# Mutating a minibinder against phenylalanine ammonia lyase

The target was phenylalanine ammonia lyase from Microbotryomycetes, possibly a single domain of it.

Target sequence: MPRSNPAYLPRLLSLLPRDGVGARIYPKRWVTKGLPVPSVPIGQPQPAHDDKNCYWEVKEVKLKTREDTGTLFARVKGVKYWKGKRVTPETREWEHIRGGLKWKWYSDVVPPLLARDRSSKAAAARPDAAKENAAAEA

Starting binder: SSDDDELFDYYFDLPESERERARKLLSSSAPAGSLEAARASILALAREGDESADILIDIIMYVLQQHLPGQDEEALDEIWDAVDEISAERAQ

In silico complex, binder last:
């Protein structure tokens, strides 16, 4: 199991550097089905794409807030790898990441606010992050 | 319908022809037999495998998830599994 808490995709991406561009993300349902999924310790490089894992590599993110509900949405494109093989056609640069609107997601690198770290020094609640999430929800 | 306008907020750069295609697929999927009709449409889109098809899958699944909570989540998950398998077959 990944160490992070799973999150709604727009929230997950908003908590990652560069809005998640370069992250390797995967839905909770792949974890539940026992598929091989990536996990990278903080500060370590990502392995090559042929690591036999299942994930989407995020290439482009556009965030939008719905005015009347404050709900945050993300238009997300990337490249799908299935057990180490690229399944996004080579003739396309990127494709729409499917299932992003409703499912819970993980990333290969744990966002600080979603970490289950027992140490309070690195994972102390950040008012700015909580404020950003509340504003995105508004 | 007004619900269609909300869906296209997510995909504000979607061409009008693809918005029309989405409306047509939703109208055929949303009524009384919606999950089975939607499944056929989604799997056909997954076999197309282009960007417009991917977006249409996401729109249809989003609408179904809004109207079919609870027990039907397992049925929706089975549709997602089939989409994943079709994607993996393209890699072969």
């Amino acid at each position: 199991m990944p160490r992070s808490n799973p999150a709604y995709l727009p929230r997950l991406l908003s908590l990652l550097p560069r809005d998640g561009v370069g992250a390797r993300i995967y839905p909770k349902r792949w974890v539940t089905k026992g598929l091989p999924v990536p996990s990278v310790p903080i500060g370590q490089p990502q392995p090559a794409h042929d690591d036999k894992n299942c994930y989407w590599e995020v290439k482009e993110v556009k965030l939008k807030t719905r005015e009347d509900t404050g709900t945050l949405f993300a238009r997300v494109k990337g490249v799908k790898y299935w057990k180490g093989k690229r399944v996004t056609p080579e003739t396309r640069e990127w494709e729409h990441i499917r299932g992003g609107l409703k499912w819970k997601w993980y990333s290969d690198v744990v966002p600080p606010l979603l970490a289950r770290d027992r140490s309070s020094k690195a994972a102390a609640a950040r008012p700015d992050a909580a404020k950003e999430n509340a504003a995105a929800e508004a | 319908s007004s619900d269609d306008d909300e869906l296209f907020d997510y995909y504000f750069d979607l061409p009008e022809s693809e918005r029309e295609r989405a409306r047509k697929l939703l109208s055929s999927s949303a009524p009384a037999g919606s999950l089975e009709a939607a499944r056929a449409s989604i799997l056909a889109l997954a076999r197309e495998g282009d960007e417009s098809a991917d977006i249409l899958i996401d729109i249809i699944m989003y609408v179904l998830q809004q109207h079919l909570p609870g027990q039907d989540e397992e049925a929706l998950d089975e549709i997602w599994d089939a989409v994943d398998e079709i994607s993996a077959e393209r890699a072969q």

All structures and binding outcomes here came from prediction rather than measurement.

## 1. Arginine 90 to aspartate

The starting binder was the first template, the running best against which a new design was compared. Its Arg90, in helix 5, formed a salt bridge with target Glu95 but lay near the like charge of target Arg98. Mutation to aspartate left predicted affinity as it was, and the template stayed. Asp90 made no steady contact, so losing an attraction may have offset losing a repulsion.

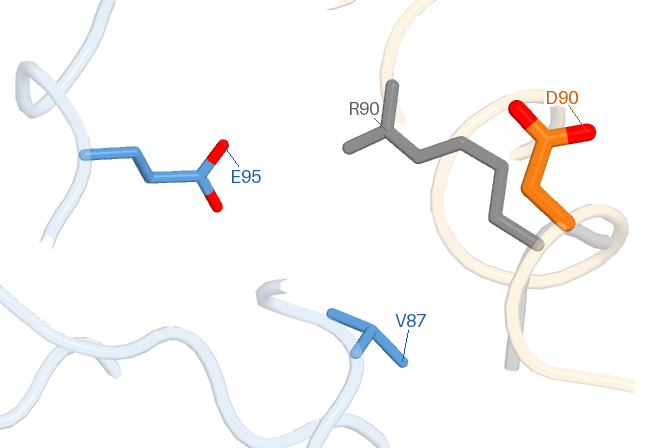
Arginine 90 to aspartate near target Val87 and Glu95, with the old side chain gray, the new one orange and target residues blue. Dashes in these pictures mark polar contacts in a single prediction; the text follows the consensus of the predictions, so the two can differ.

## 2. Tryptophan 80 to aspartate

Binder Trp80, in helix 5, lay against target Arg29, Arg98, Gly99 and Trp103. The computed verdict on aspartate was stabilizing, and this design became the template. Asp80 still touched Arg29 and Trp103 and added salt bridges to target Arg98 and Lys102. A carboxylate probably suited this positively charged patch better than a bulky ring.

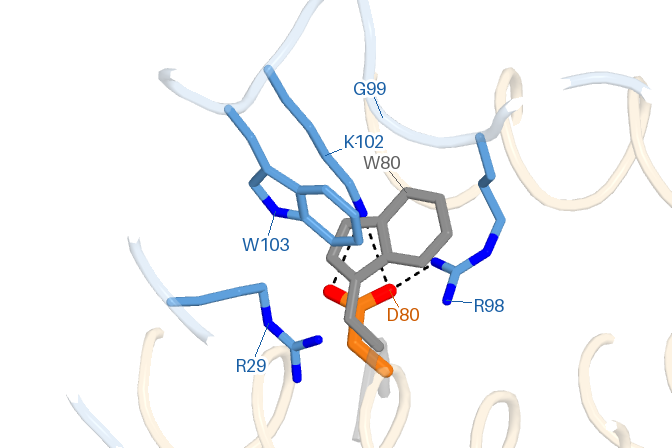
Tryptophan 80 to aspartate among target Arg29, Arg98, Lys102 and Trp103.

## 3. Mutations at 6, 12, 51 and 91

This design changed glutamate 6 to tyrosine, phenylalanine 12 to tyrosine, glutamate 51 to glutamine and alanine 91 to isoleucine. On the target, Glu6 had grazed Arg66, Phe12 had touched Lys62, Lys64 and Arg75, Glu51 had paired with Lys77, and Ala91 had met Val87.

The mutant looked like a wash in the prediction and was set aside. Tyr6 packed against target Arg66 and Phe73, and Ile91 reached target Lys85, but positions 12 and 51 lost most of their contact. Gains and losses may have cancelled.

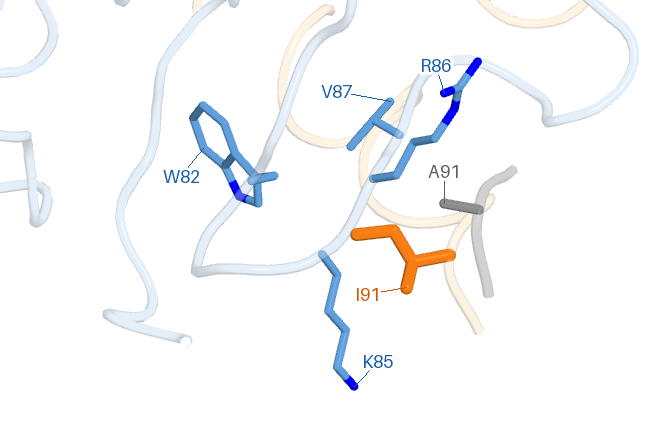
Alanine 91 to isoleucine beside target Lys85 and Val87.

## 4. Mutations at 49, 55, 84 and 87

The mutations were glycine 49 to glutamate, isoleucine 55 to methionine, aspartate 84 to glutamate and serine 87 to proline. On the target, Gly49 had made a backbone hydrogen bond to Arg92, Ile55 had touched His96, Asp84 had bridged Arg29, Lys80 and Arg98, and Ser87 had brushed Val87.

No real change in binding was predicted, and the template stayed. Glu49 lost the hydrogen bond and Pro87 had no steady partner, but Met55 retained target His96. Glu84 kept the bridge to target Arg29 and hydrogen-bonded to Trp30, suggesting that either acid could serve there.

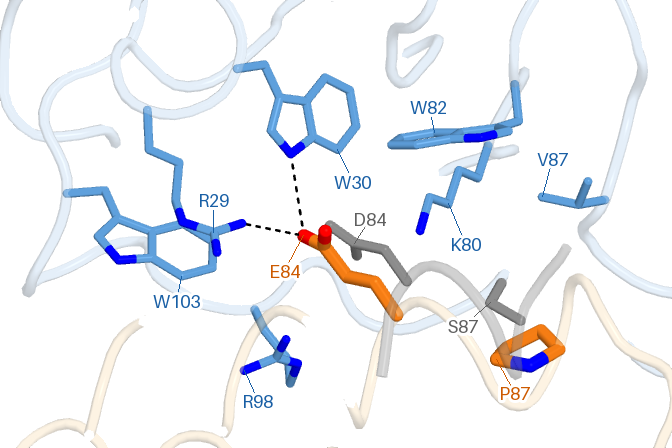
Aspartate 84 to glutamate and serine 87 to proline near target Arg29, Trp30, Lys80 and Val87.

## 5. Glycine 49 to alanine, aspartate 84 to leucine

Binder Gly49 held target Arg92 from a loop, while Asp84 faced three basic target residues from helix 5. Replacing them with alanine and leucine weakened predicted affinity, so the pair was dropped. Ala49 preserved the backbone bond. Leu84 rested against target Lys80 and Trp82 but could form no salt bridges, making the lost charge the likelier cause.

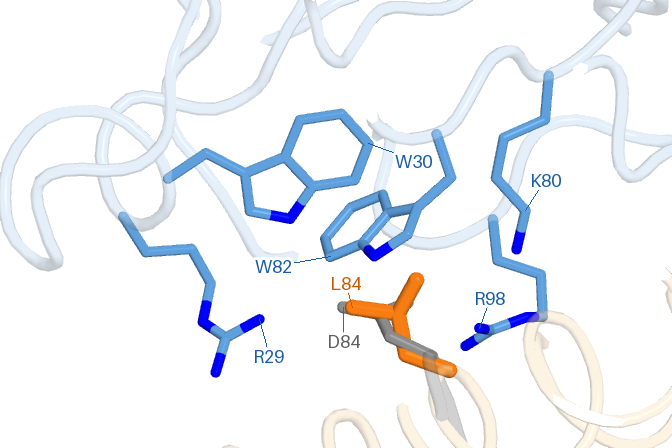
Aspartate 84 to leucine among target Arg29, Lys80, Trp82 and Arg98.

## 6. Mutations at 5, 54, 87 and 92

This design combined aspartate 5 to glutamate, aspartate 54 to proline, serine 87 to aspartate and glutamine 92 to leucine. Binder Asp54, in helix 4, had bridged target Arg92 and touched His96, but sat close to the negative Glu95. Ser87 and Gln92 had only skimmed the target, and Asp5 had no steady partner.

The set was computed to stabilize binding, and all four mutations entered the template. Asp87 gained a salt bridge to target Lys80, while Pro54 touched the target lightly and no longer opposed Glu95. Either could have helped, though neither was tested alone. Glu5 and Leu92 made no steady contacts.

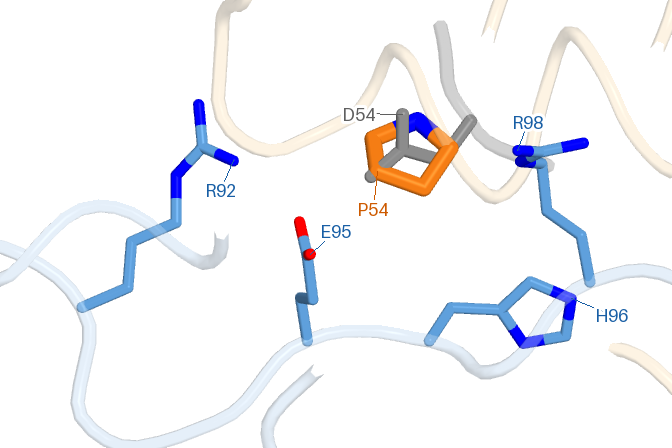
Aspartate 54 to proline near target Arg92, Glu95, His96 and Arg98.

## 7. Proline 54 to arginine

Binder Pro54 made only glancing contact with target Glu95, His96 and Arg98. The arginine mutant looked about even in the model, so proline stayed. Arg54 bridged Glu95, touched target Trp56 and hydrogen-bonded to the His96 backbone, but also approached Arg98. With both charges nearby, a charged side chain here probably paid for each attraction with a repulsion.

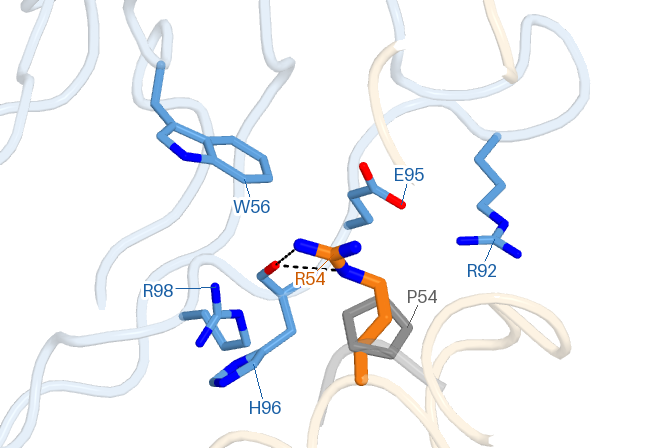
Proline 54 to arginine among target Trp56, Glu95, His96 and Arg98.

## 8. Mutations at 10, 11, 13 and 58

The mutations were tyrosine 10 to phenylalanine, tyrosine 11 to phenylalanine, aspartate 13 to threonine and aspartate 58 to histidine. On the target, Tyr10 had covered Lys64, Arg66 and Phe73, and Asp13 had grazed Arg75. Tyr11 had touched Phe73, Ala74, His96 and Leu101 and hydrogen-bonded to the Gly100 backbone. Asp58 had hydrogen-bonded to His96 and the Gly99 backbone.

The prediction was a probable impairment, and the template stayed. Phe11 lost all steady contact, Phe10 moved to target Arg75 and His96, Thr13 leaned on Arg75, and His58 kept only the Gly99 bond. The Tyr11 hydroxyl and Asp58 carboxylate may have anchored this region, but their effects were not separated.

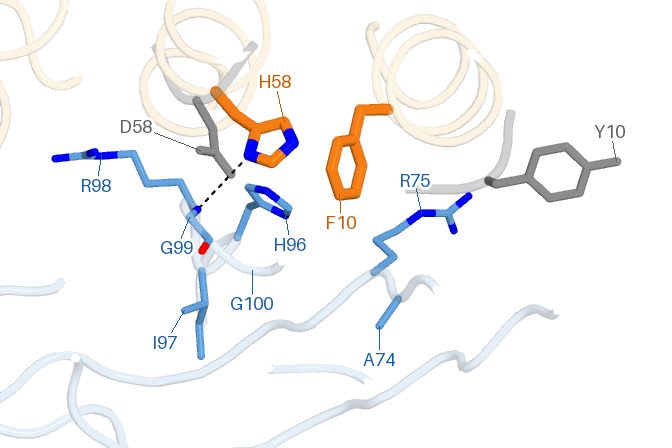
Aspartate 58 to histidine and tyrosine 10 to phenylalanine near target Arg75, His96 and Gly99.

## 9. Glutamate 6 to arginine, aspartate 58 to glutamate

Binder Glu6, in helix 1, formed a salt bridge with target Arg66, and Asp58, in helix 4, bonded to target His96 and Gly99. Arginine and glutamate in their places left predicted affinity unchanged and were not kept. Arg6 had no steady contact, suggesting that the bridge was dispensable. Glu58 retained both hydrogen bonds and added the target's Gly100 backbone, so the longer acid apparently fitted.

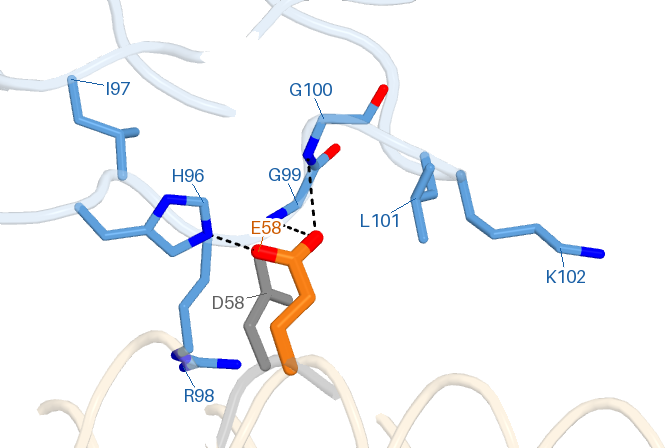
Aspartate 58 to glutamate beside target His96, Arg98, Gly99 and Gly100.

## 10. Mutations at 6, 12, 54 and 84

This design changed glutamate 6 to aspartate, phenylalanine 12 to methionine, proline 54 to phenylalanine and aspartate 84 to proline. On the target, Glu6 had paired with Arg66, Phe12 and Pro54 had lain by His96, and Asp84 had bridged Lys80 and Arg98.

The computed verdict was strongly destabilizing, and the design was discarded. No reliable binding arrangement emerged, so new contacts could not be read. Pro84 was a plausible culprit, since it removed the charge and could disrupt helix 5, but the other mutations may have contributed.

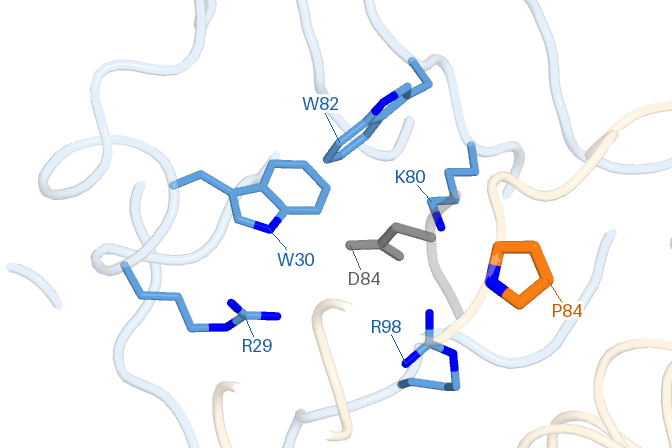
Aspartate 84 to proline, laid onto the earlier design's pose, near target Lys80, Trp82 and Arg98.

## 11. Alanine 88 to aspartate

Binder Ala88, in helix 5, rested against target Trp82. The aspartate mutant was predicted to bind about as well and was not adopted. Asp88 kept that contact and added a salt bridge and a backbone hydrogen bond to target Lys85. The new contacts did not explain the flat result.

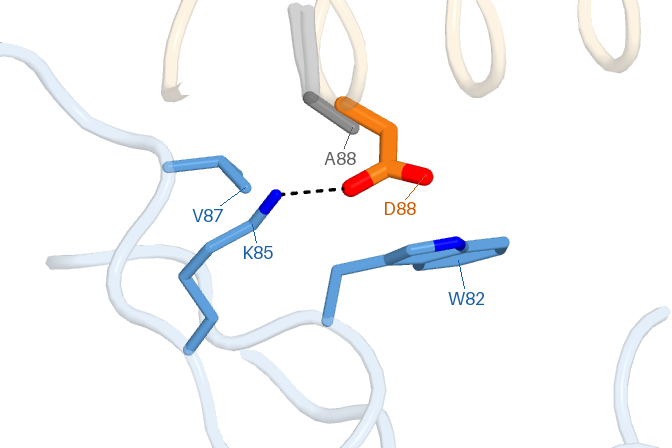
Alanine 88 to aspartate beside target Trp82 and Lys85.

## 12. Tyrosine 62 to leucine

Binder Tyr62, in helix 4, lay against target Leu101 and Lys102. Leucine was a probable wash for modelled binding, and tyrosine stayed. Leu62 had no steady contact, which suggested that the ring's packing had contributed little.

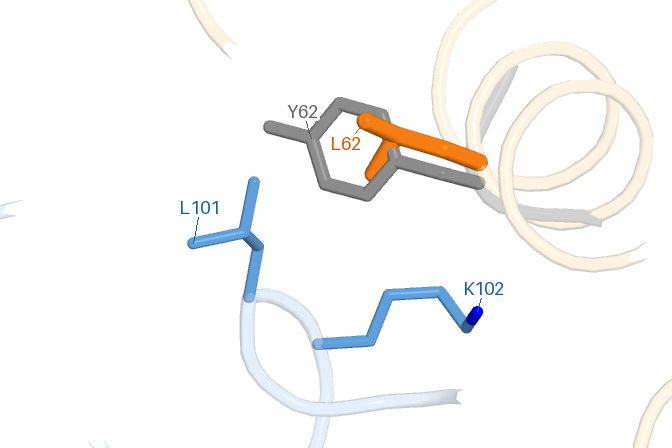
Tyrosine 62 to leucine near target Leu101 and Lys102.

## 13. Isoleucine 55 to glutamine

Binder Ile55, in helix 4, touched target His96. Glutamine made no difference to predicted affinity and was not carried forward. Like methionine earlier, it kept the contact, so reaching the histidine apparently did not require a hydrophobic side chain.

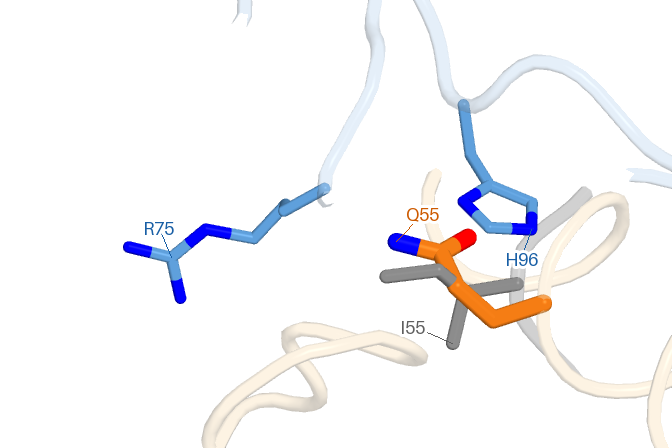
Isoleucine 55 to glutamine near target Arg75 and His96.

## 14. Glutamate 51 to isoleucine, glutamine 65 to histidine

Binder Glu51, in a loop, just reached target Arg92, while Gln65, in helix 4, lay against target Lys102. Isoleucine and histidine were together computed to stabilize binding, and both joined the template. Ile51 packed against Arg92, His65 kept Lys102, and binder Phe12 gained target Leu101. Better nonpolar packing may have helped, though neither mutation could be credited alone.

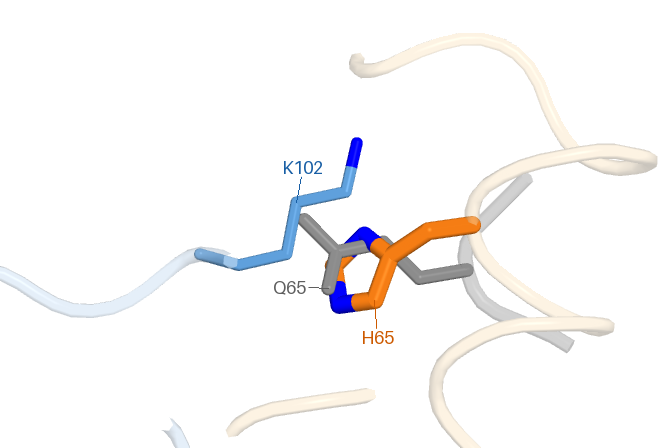
Glutamine 65 to histidine beside target Lys102.

## 15. Mutations at 12, 51, 91 and 92

The mutations were phenylalanine 12 to histidine, isoleucine 51 to serine, alanine 91 to valine and leucine 92 to methionine. On the target, Phe12 had touched Leu101, Ile51 had met Arg92, Ala91 had lain against Lys85 and Val87, and Leu92 had grazed Lys85.

The mutant looked like a step backward in predicted binding and was dropped. Val91 and Met92 kept their partners, but His12 left target Leu101 and Ser51 scarcely reached Arg92. Losing these two hydrophobic contacts was the likeliest explanation.

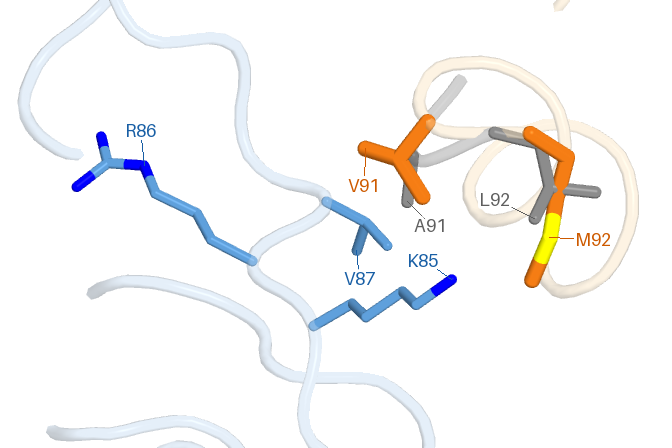
Alanine 91 to valine and leucine 92 to methionine near target Lys85 and Val87.

## 16. Serine 1 to glutamine, glutamate 6 to alanine

Binder Ser1 had no steady partner, and Glu6 paired with target Arg66. Glutamine and alanine gave a probable impairment in the model and were not kept. Neither held a target contact, the binder shifted, and its residues 7 to 9 lost their hold on target Leu101 and Arg75. The missing salt bridge was an incomplete explanation, because designs carrying tyrosine or arginine at position 6 had held up without it.

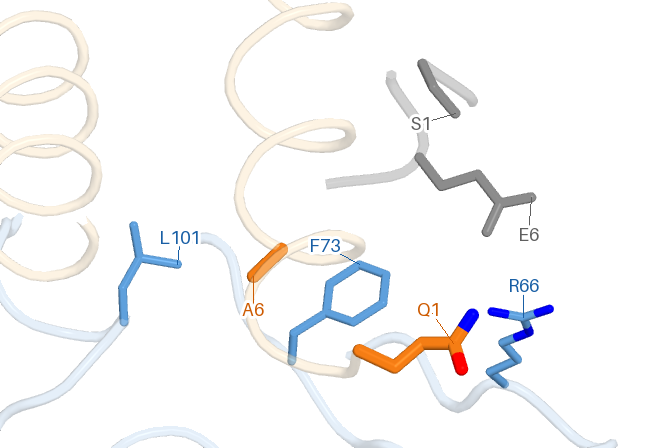
Glutamate 6 to alanine and serine 1 to glutamine, with the old binder laid onto the new pose, near target Arg66, Phe73 and Leu101.

## What the predictions favored

The best was design 14, with a confidently modelled interface and far better predicted binding than the start. It carried the mutations to Glu5, Ile51, Pro54, His65, Asp80, Asp87 and Leu92.

Final binder: SSDDEELFDYYFDLPESERERARKLLSSSAPAGSLEAARASILALAREGDISAPILIDIIMYVLHQHLPGQDEEALDEIDDAVDEIDAERAL

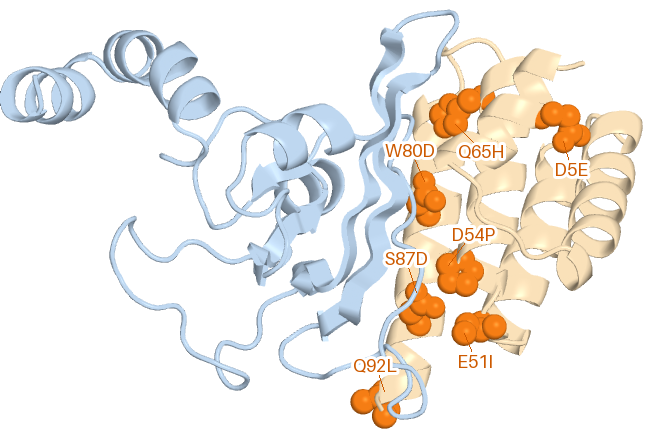
The final complex, with the target pale blue, the binder pale orange and side chains that differ from the start as orange spheres.

Above all, the predictions favored acids along binder helix 5. Asp80, Asp81, Asp84 and Asp87 faced the target's basic patch of Arg29, Lys33, Lys80 and Arg98. Aspartate at 80 was the only gain traced to a single mutation, and adding an acid at 88 brought nothing further.

Elsewhere, the favored designs kept Tyr10 against target Phe73, and Tyr11 and an acid at 58 hydrogen-bonded to the target loop from His96 to Gly100. The best also had hydrophobic residues at 12 and 51, against target Leu101 and Arg92. Binder positions 55, 62 and 90 tolerated the substitutions tried, and position 54 needed no charge.

The predictions argued against tryptophan at 80 and, less certainly because the mutations came in groups, against leucine or proline at 84, alanine at 6, removing the hydrogen-bonding groups of Tyr11 and Asp58, and making 12 and 51 polar together.